# Fitting a helical minibinder to the strands of a threonine/serine exporter

A β-strand surface poses an awkward chemical problem for a binder built from helices. Greasy side chains lie next to hydroxyls, charges and exposed backbone, so covering the nonpolar parts risks cutting polar groups off from water without giving them a new partner. The site here, on a threonine/serine exporter family protein from Enterocloster aldenensis, was such a surface, made mostly of strands with a little loop and helix.

The target sequence: MEVSRYLDLFVDIGQAMLEAGAGIHRVEDTIYRLCGAYGLGRADIFAIRSLILVTIREDTGKSYTDSRRIYGIGTNMARLEELNALSRYICRERPEAAEIDSEKGRMRGEEDEGKI

The starting binder, a 71-residue minibinder with three helices: MSKSKKKSKRSKRLAKALSNFMEALAEEMKGGGDDDRLERAAARLAKEIEKVDESVISLVFPVIRAFAESQ

The two are predicted to dock like this:
């Protein structure tokens, strides 16, 4: 339960980064580091511009896999900087999932509110 | 069904899911295709990955990456 919740949140961050124009390697590396910071298990990440596929293998032998289809990639440097800063904060402070969820909701709200 | 037969059956399903995924991936990388095919194939592959042990899982991602690089 908790592993798959964190995996979902981290893939959401990777997806947002890719949509904002991050390179594939950076997206894979970010998800890898987030998973590592929380000790979720061994992570394997495969990303292309249209798909992210991730599996986590716990020491118990149980695994969790998530896939995410990506439809649109733009260029949004401000958002990419926000996402990079968020990922560094998460790796450093390791907040609970609820806080990560709240921060993602706030970022989506700010994006929508920025429309005129 | 014995442990050996269960592992053989799961290995066969994984191999089929992987093959289908790689076909969908090849179409996607050519710029073609059905937006939903890759998504469906990835979801099926993800489900089968969760059913096999780590020794099998450790082979899947290198195969996918090597295949993608060959396209």
């Amino acid at each position: 339960m908790e592993v798959s919740r964190y995996l979902d949140l981290f893939v959401d961050i990777g997806q947002a980064m890719l949509e904002a124009g991050a390179g594939i390697h950076r997206v894979e590396d970010t998800i890898y580091r987030l998973c590592g910071a929380y000790g979720l298990g061994r992570a394997d990440i495969f990303a292309i511009r249209s798909l992210i596929l991730v599996t986590i293998r716990e020491d118990t032998g149980k695994s969790y896999t998530d896939s995410r289809r990506i439809y649109g990639i733009g260029t949004n440097m401000a958002r990419l900087e926000e996402l990079n800063a968020l990922s560094r904060y998460i790796c450093r402070e390791r907040p609970e999932a609820a806080e990560i969820d709240s921060e993602k909701g706030r970022m989506r709200g700010e994006e929508d509110e920025g429309k005129i | 069904m014995s442990k050996s037969k269960k592992k053989s059956k799961r290995s066969k399903r994984l191999a089929k899911a992987l093959s289908n995924f790689m076909e969908a991936l090849a179409e996607e990388m050519k710029g073609g295709g059905d937006d939903d095919r890759l998504e469906r194939a990835a979801a099926r592959l993800a489900k089968e990955i969760e059913k096999v042990d780590e020794s099998v899982i450790s082979l899947v991602f290198p195969v996918i990456r090597a295949f993608a690089e060959s396209q």

All structures and binding outcomes here were computed, and none was measured. Each design made one replacement in the reference, meaning the best binder so far, and was compared with it. At first, the reference was the starting binder.

## 1. F61->L

The binder was altered by F61->L, and its predicted grip on the target loosened sharply. In the reference, F61 reached from helix 3 onto the target's D44, I45, F46, L53 and T55. With leucine there, the complex could not be modelled reliably. Leucine is hydrophobic too, but smaller and branched, which suggests that this patch needed the breadth of a flat ring.

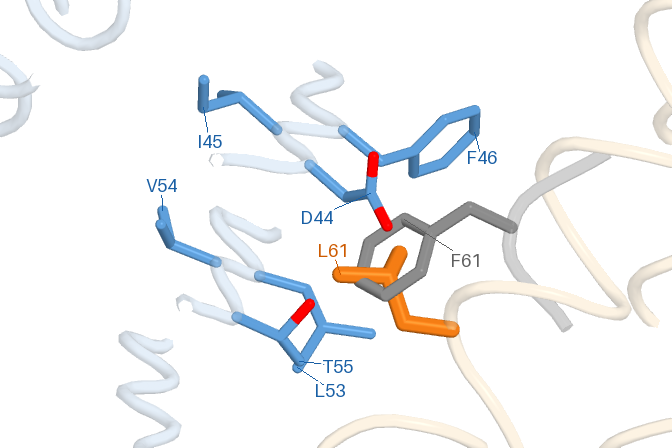
The binder's F61->L beside target D44, I45, F46, L53, V54 and T55, with the old side chain gray, the new one orange and target residues blue. Only one of the repeated predictions is pictured each time, with dashes for its possible hydrogen bonds; a bond that most other predictions lack is treated as absent in the text.

## 2. F21->A

Given F21->A, the design was expected to fall far short of the reference in binding. F21, on helix 1, had rested against the target's L51, and the alanine version yielded no trustworthy binding arrangement. Cutting a ring down to a methyl group probably uncovered that leucine, and may also have weakened the packing between the binder's helices.

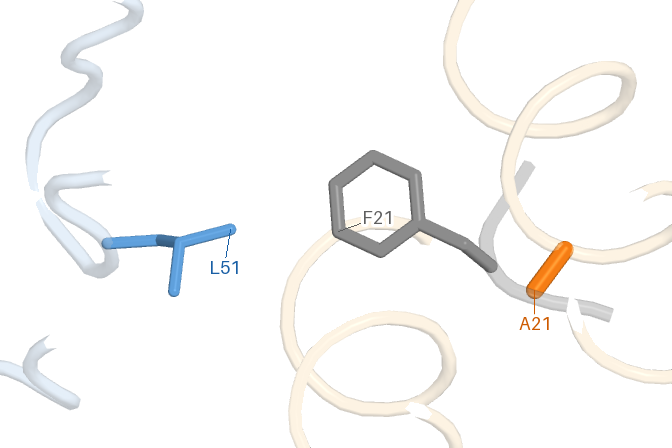
The binder's F21->A near target L51.

## 3. I57->W

What I57->W did to predicted binding was weaken it. The binder's I57, on helix 3, had lain against the target's R57, whose side chain offers a hydrocarbon stem beneath its charged tip. Tryptophan can stack well with arginine, but here the binder's placement became uncertain. The large, rigid indole may not have fitted where a compact isoleucine did.

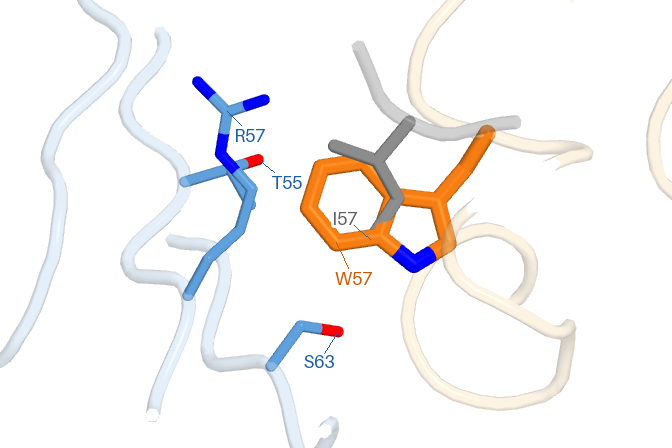
The binder's I57->W with target T55, R57 and S63.

## 4. A43->G

For A43->G, the computed verdict was inconsequential. This helix 2 position only grazed the target's S67, whether it held alanine or glycine. Nearby, the binder's L38 lost contact with target L51, at no evident cost. The alanine methyl apparently contributed little, but removing it brought no advantage, so the reference kept A43.

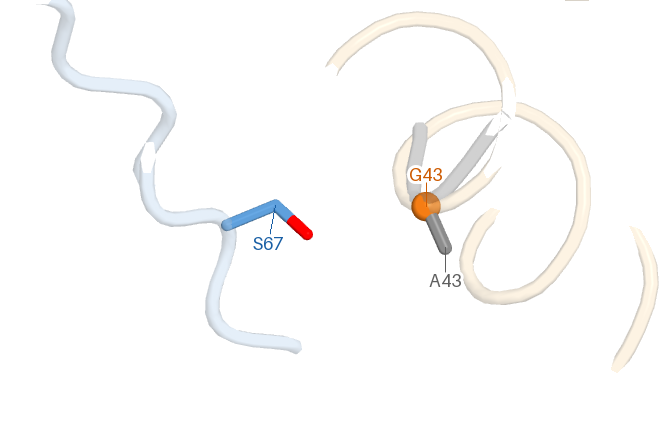
The binder's A43->G next to target S67.

## 5. I64->V

Modelling said that I64->V weakened the interface. Both residues touched the target's F46 from helix 3, and the design even added contacts, from binder L25 to target I48 and from binder E50 to target S63. Those changes did not explain the decline. One possibility is that valine, a carbon shorter, covered the F46 ring less snugly.

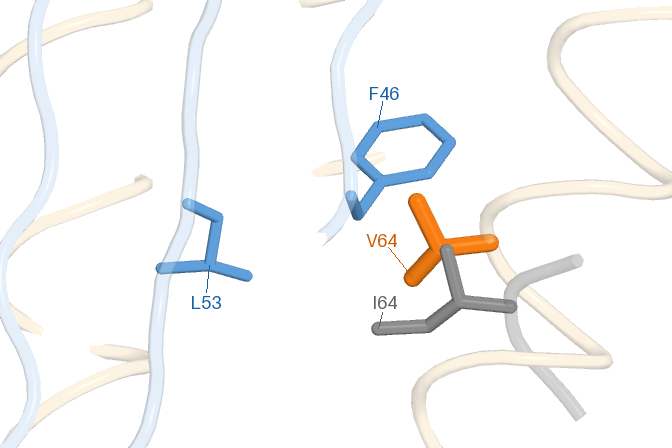
The binder's I64->V with target F46 and L53.

## 6. E50->L

With E50->L, the binder's modelled hold on the target slackened. E50, on helix 2, had lain along the target's Y64 and T65 and hydrogen-bonded to the T65 backbone. Leucine touched S63 and T65 but could not make that bond, while the binder's L25 traded target F46 for I48. Exposed strand backbone benefits from a polar partner, and losing one plausibly outweighed the extra hydrocarbon.

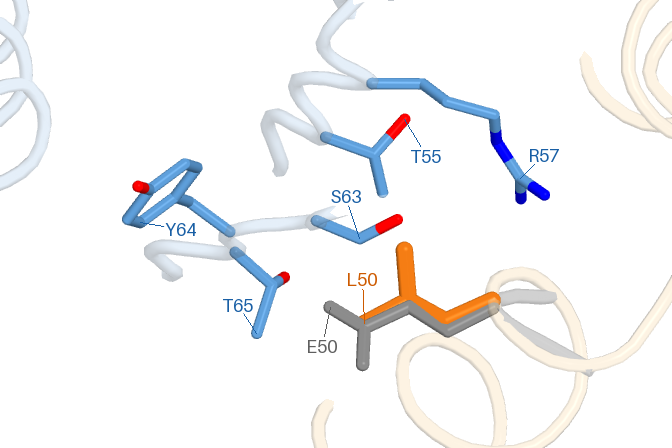
The binder's E50->L with target T55, R57, S63, Y64 and T65, the old binder laid onto the new pose.

## 7. R65->A

The design carrying R65->A was expected to bind far less well than the reference. From helix 3, R65 had formed a salt bridge with the target's E28 and a hydrogen bond to the backbone of target I45. Alanine could supply neither, and no dependable complex emerged. Arginine's long reach and charged, hydrogen-donating tip likely helped fix the binder in place.

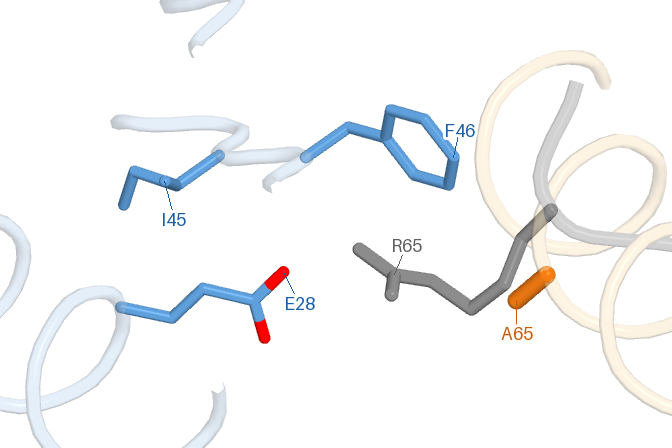
The binder's R65->A with target E28, I45 and F46.

## 8. E28->Q

The effect of E28->Q was to lower predicted binding. The binder's own E28, on helix 1, had nestled against the target's S50, hydrogen-bonded to it and formed a salt bridge with target R69. Neutral glutamine only brushed S50. R69 paired with the binder's D36 and E39 instead, and E39 lost its hydrogen bond to target Y71. The missing charge was a tempting explanation, though one replacement could not establish it.

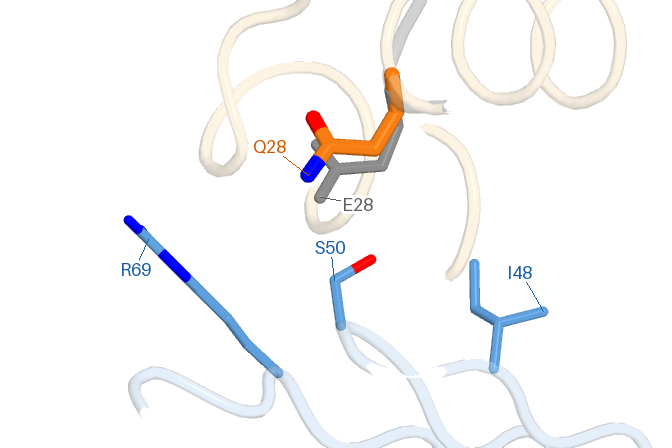
The binder's E28->Q with target I48, S50 and R69.

## 9. E28->L

The computed verdict on E28->L was neutral, and the reference stayed as it was. Leucine lightly touched the target's I48 and S50, giving up the same polar bonds as glutamine had. Again, binder D36 and E39 took over target R69, and the bond to target Y71 disappeared.

A negative charge at position 28 therefore seemed dispensable. Leucine may have compensated through nonpolar contact or its liking for helices, but the contacts did not clearly explain why it fared better than glutamine.

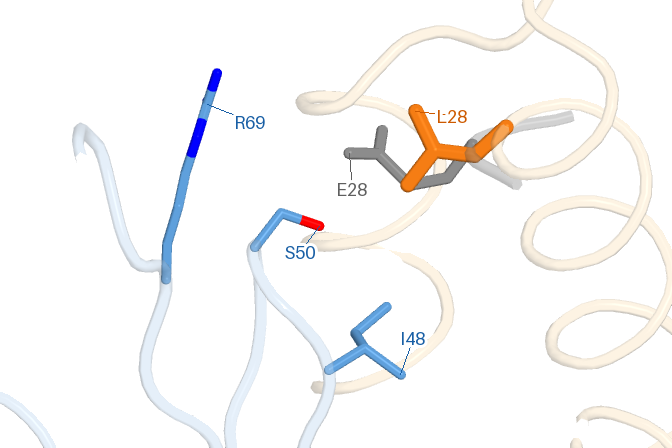
The binder's E28->L with target I48, S50 and R69.

## 10. L25->E

According to the model, L25->E severely weakened the interface. L25, on helix 1, had leaned against the target's F46, and with glutamate the binder found no convincing position. A carboxylate is costly to strip of water, and a phenyl ring offers little in return. Putting charge into this greasy contact was the likely problem.

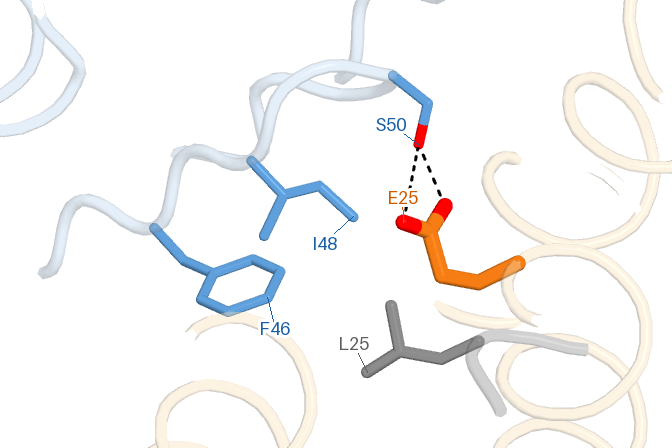
The binder's L25->E with target F46, I48 and S50.

## 11. A42->Y

Altering the binder by A42->Y loosened its predicted grip. The small A42, on helix 2, had sat against the target's L51. Tyrosine instead reached target L53 and hydrogen-bonded to T55, and the binder shifted.

Its F21 moved from target L51 to L53, while its M29 and E54 met target I48 and R42, respectively. Binder E28 no longer nestled against S50, nor E39 against R69. The ring seemed too bulky for the original fit, and its new hydrogen bond did not repay the disruption.

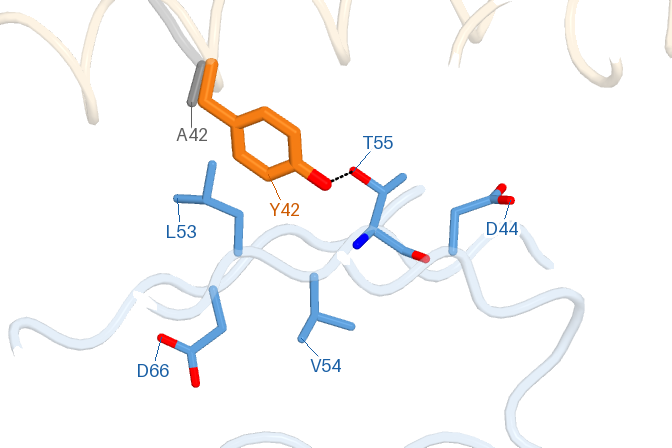
The binder's A42->Y with target D44, L53, V54, T55 and D66, the old binder laid onto the new pose.

## 12. R65->F

Given R65->F, the design was expected to trail the reference in binding. Phenylalanine lay against the target's D44, F46 and L53 in a different binding arrangement, without arginine's salt bridge to target E28 or its bond to the I45 backbone. The ring's nonpolar contacts may explain why it suffered less than alanine, but both results pointed to the value of arginine's polar bonds.

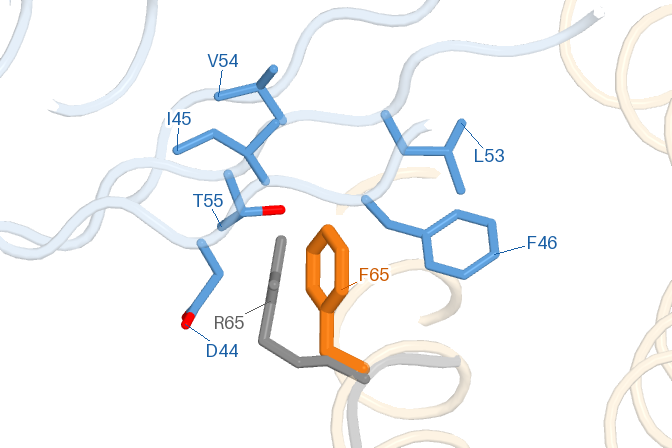
The binder's R65->F with target D44, I45, F46, L53, V54 and T55, the old binder laid onto the new pose.

## 13. E39->F

What E39->F did to predicted binding was strengthen it, and this design became the reference. E39, on helix 2, had touched the target's R69 and hydrogen-bonded to Y71. Phenylalanine gave up that bond but spread across target S67, R68 and R69. Meanwhile, the binder's D36 gained a salt bridge with R69, and its E28 eased away from close contact with S50.

Even a polar stretch of strand has backbone and side-chain stems that a ring can lie against. That wider coverage, with D36 serving the arginine's charge, plausibly produced the gain.

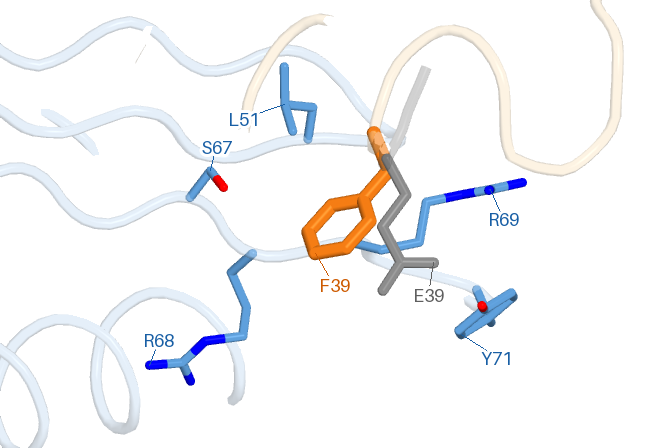
The binder's E39->F with target L51, S67, R68, R69 and Y71.

## 14. F39->L

Measured against the new reference by computation, F39->L was detrimental. Leucine kept contact with the target's R69 but not with S67 or R68, and the salt bridge from binder D36 to R69 vanished. This suggested that the ring's shape and span mattered beyond simple greasiness. F39 was retained.

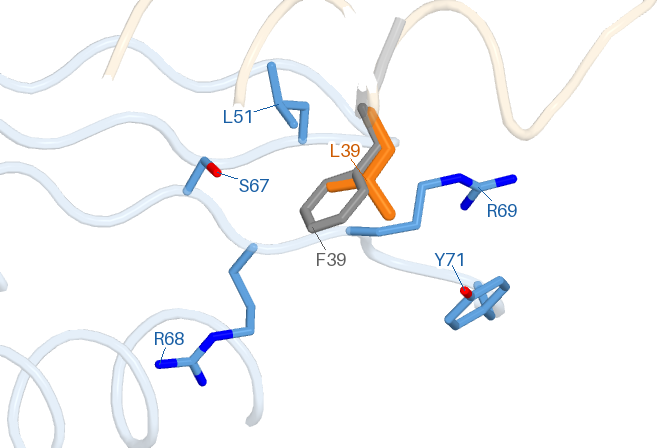
The binder's F39->L with target L51, S67, R68, R69 and Y71.

## 15. F61->Y

The model indicated that F61->Y greatly strengthened the interface, and it joined F39 in the reference. Tyrosine preserved phenylalanine's contacts with the target's D44, I45, F46, L53 and T55, and added hydrogen bonds to both the backbone and the side chain of T55.

The residues differ only by a hydroxyl, which can both donate and accept hydrogen bonds. Together with the leucine result, this implied that the site wanted a broad ring for cover and a polar tip to satisfy T55.

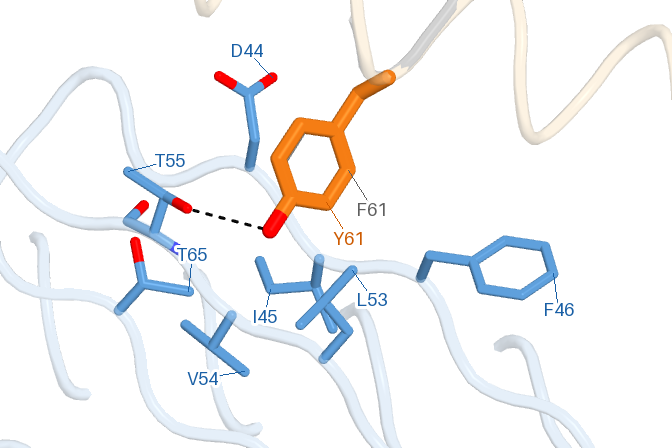
The binder's F61->Y with target D44, I45, F46, L53, V54, T55 and T65.

## 16. E54->S

The binder was altered by E54->S, and its predicted grip stayed about as it was. In the reference, E54 on helix 3 formed a salt bridge with the target's R42 and touched target R57. Serine replaced these with a backbone hydrogen bond to R57, and the binder's D35 lost its salt bridge with target R69. Salt bridges exposed to water often contribute little, which may explain the indifference. E54 was kept.

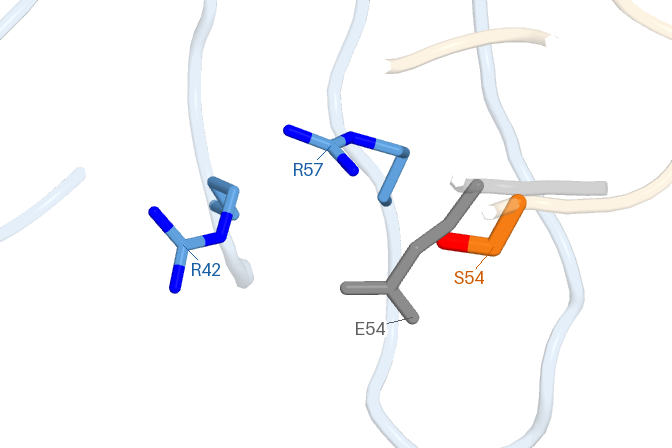
The binder's E54->S with target R42 and R57.

## What this target wants from a binder

The best design overall carried E39->F + F61->Y. Its modelled interface was confident, and it was predicted to bind far better than the starting binder.

Its sequence: MSKSKKKSKRSKRLAKALSNFMEALAEEMKGGGDDDRLFRAAARLAKEIEKVDESVISLVYPVIRAFAESQ

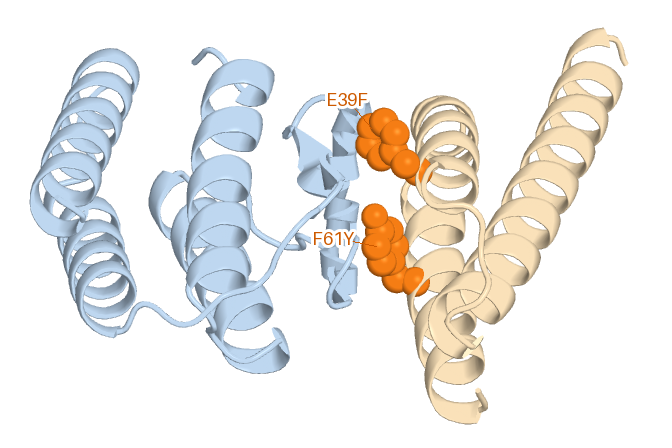
The whole final complex, with the target pale blue, the binder pale orange and the side chains that differ from the start as orange spheres.

The predictions favored aromatic rings at three binder positions: tyrosine at 61, covering the patch around target F46 and L53 while bonding to T55; phenylalanine at 39, spanning target S67 to R69; and phenylalanine at 21, against target L51. They also favored the hydrophobic L25 and I64 around target F46. Among polar residues, they favored R65 for target E28 and the I45 backbone, and E50 for the T65 backbone. Binder positions 43 and 54 tolerated the smaller residues tried, while position 28 accepted leucine but not glutamine.

The changes to avoid, by these predictions, were shrinking the rings or I64, putting a negative charge against target F46, exchanging the binder's R65 or E50 for nonpolar residues, and forcing large rings into positions 42 and 57. The preferred binder covered the strands closely while still giving their polar groups a partner.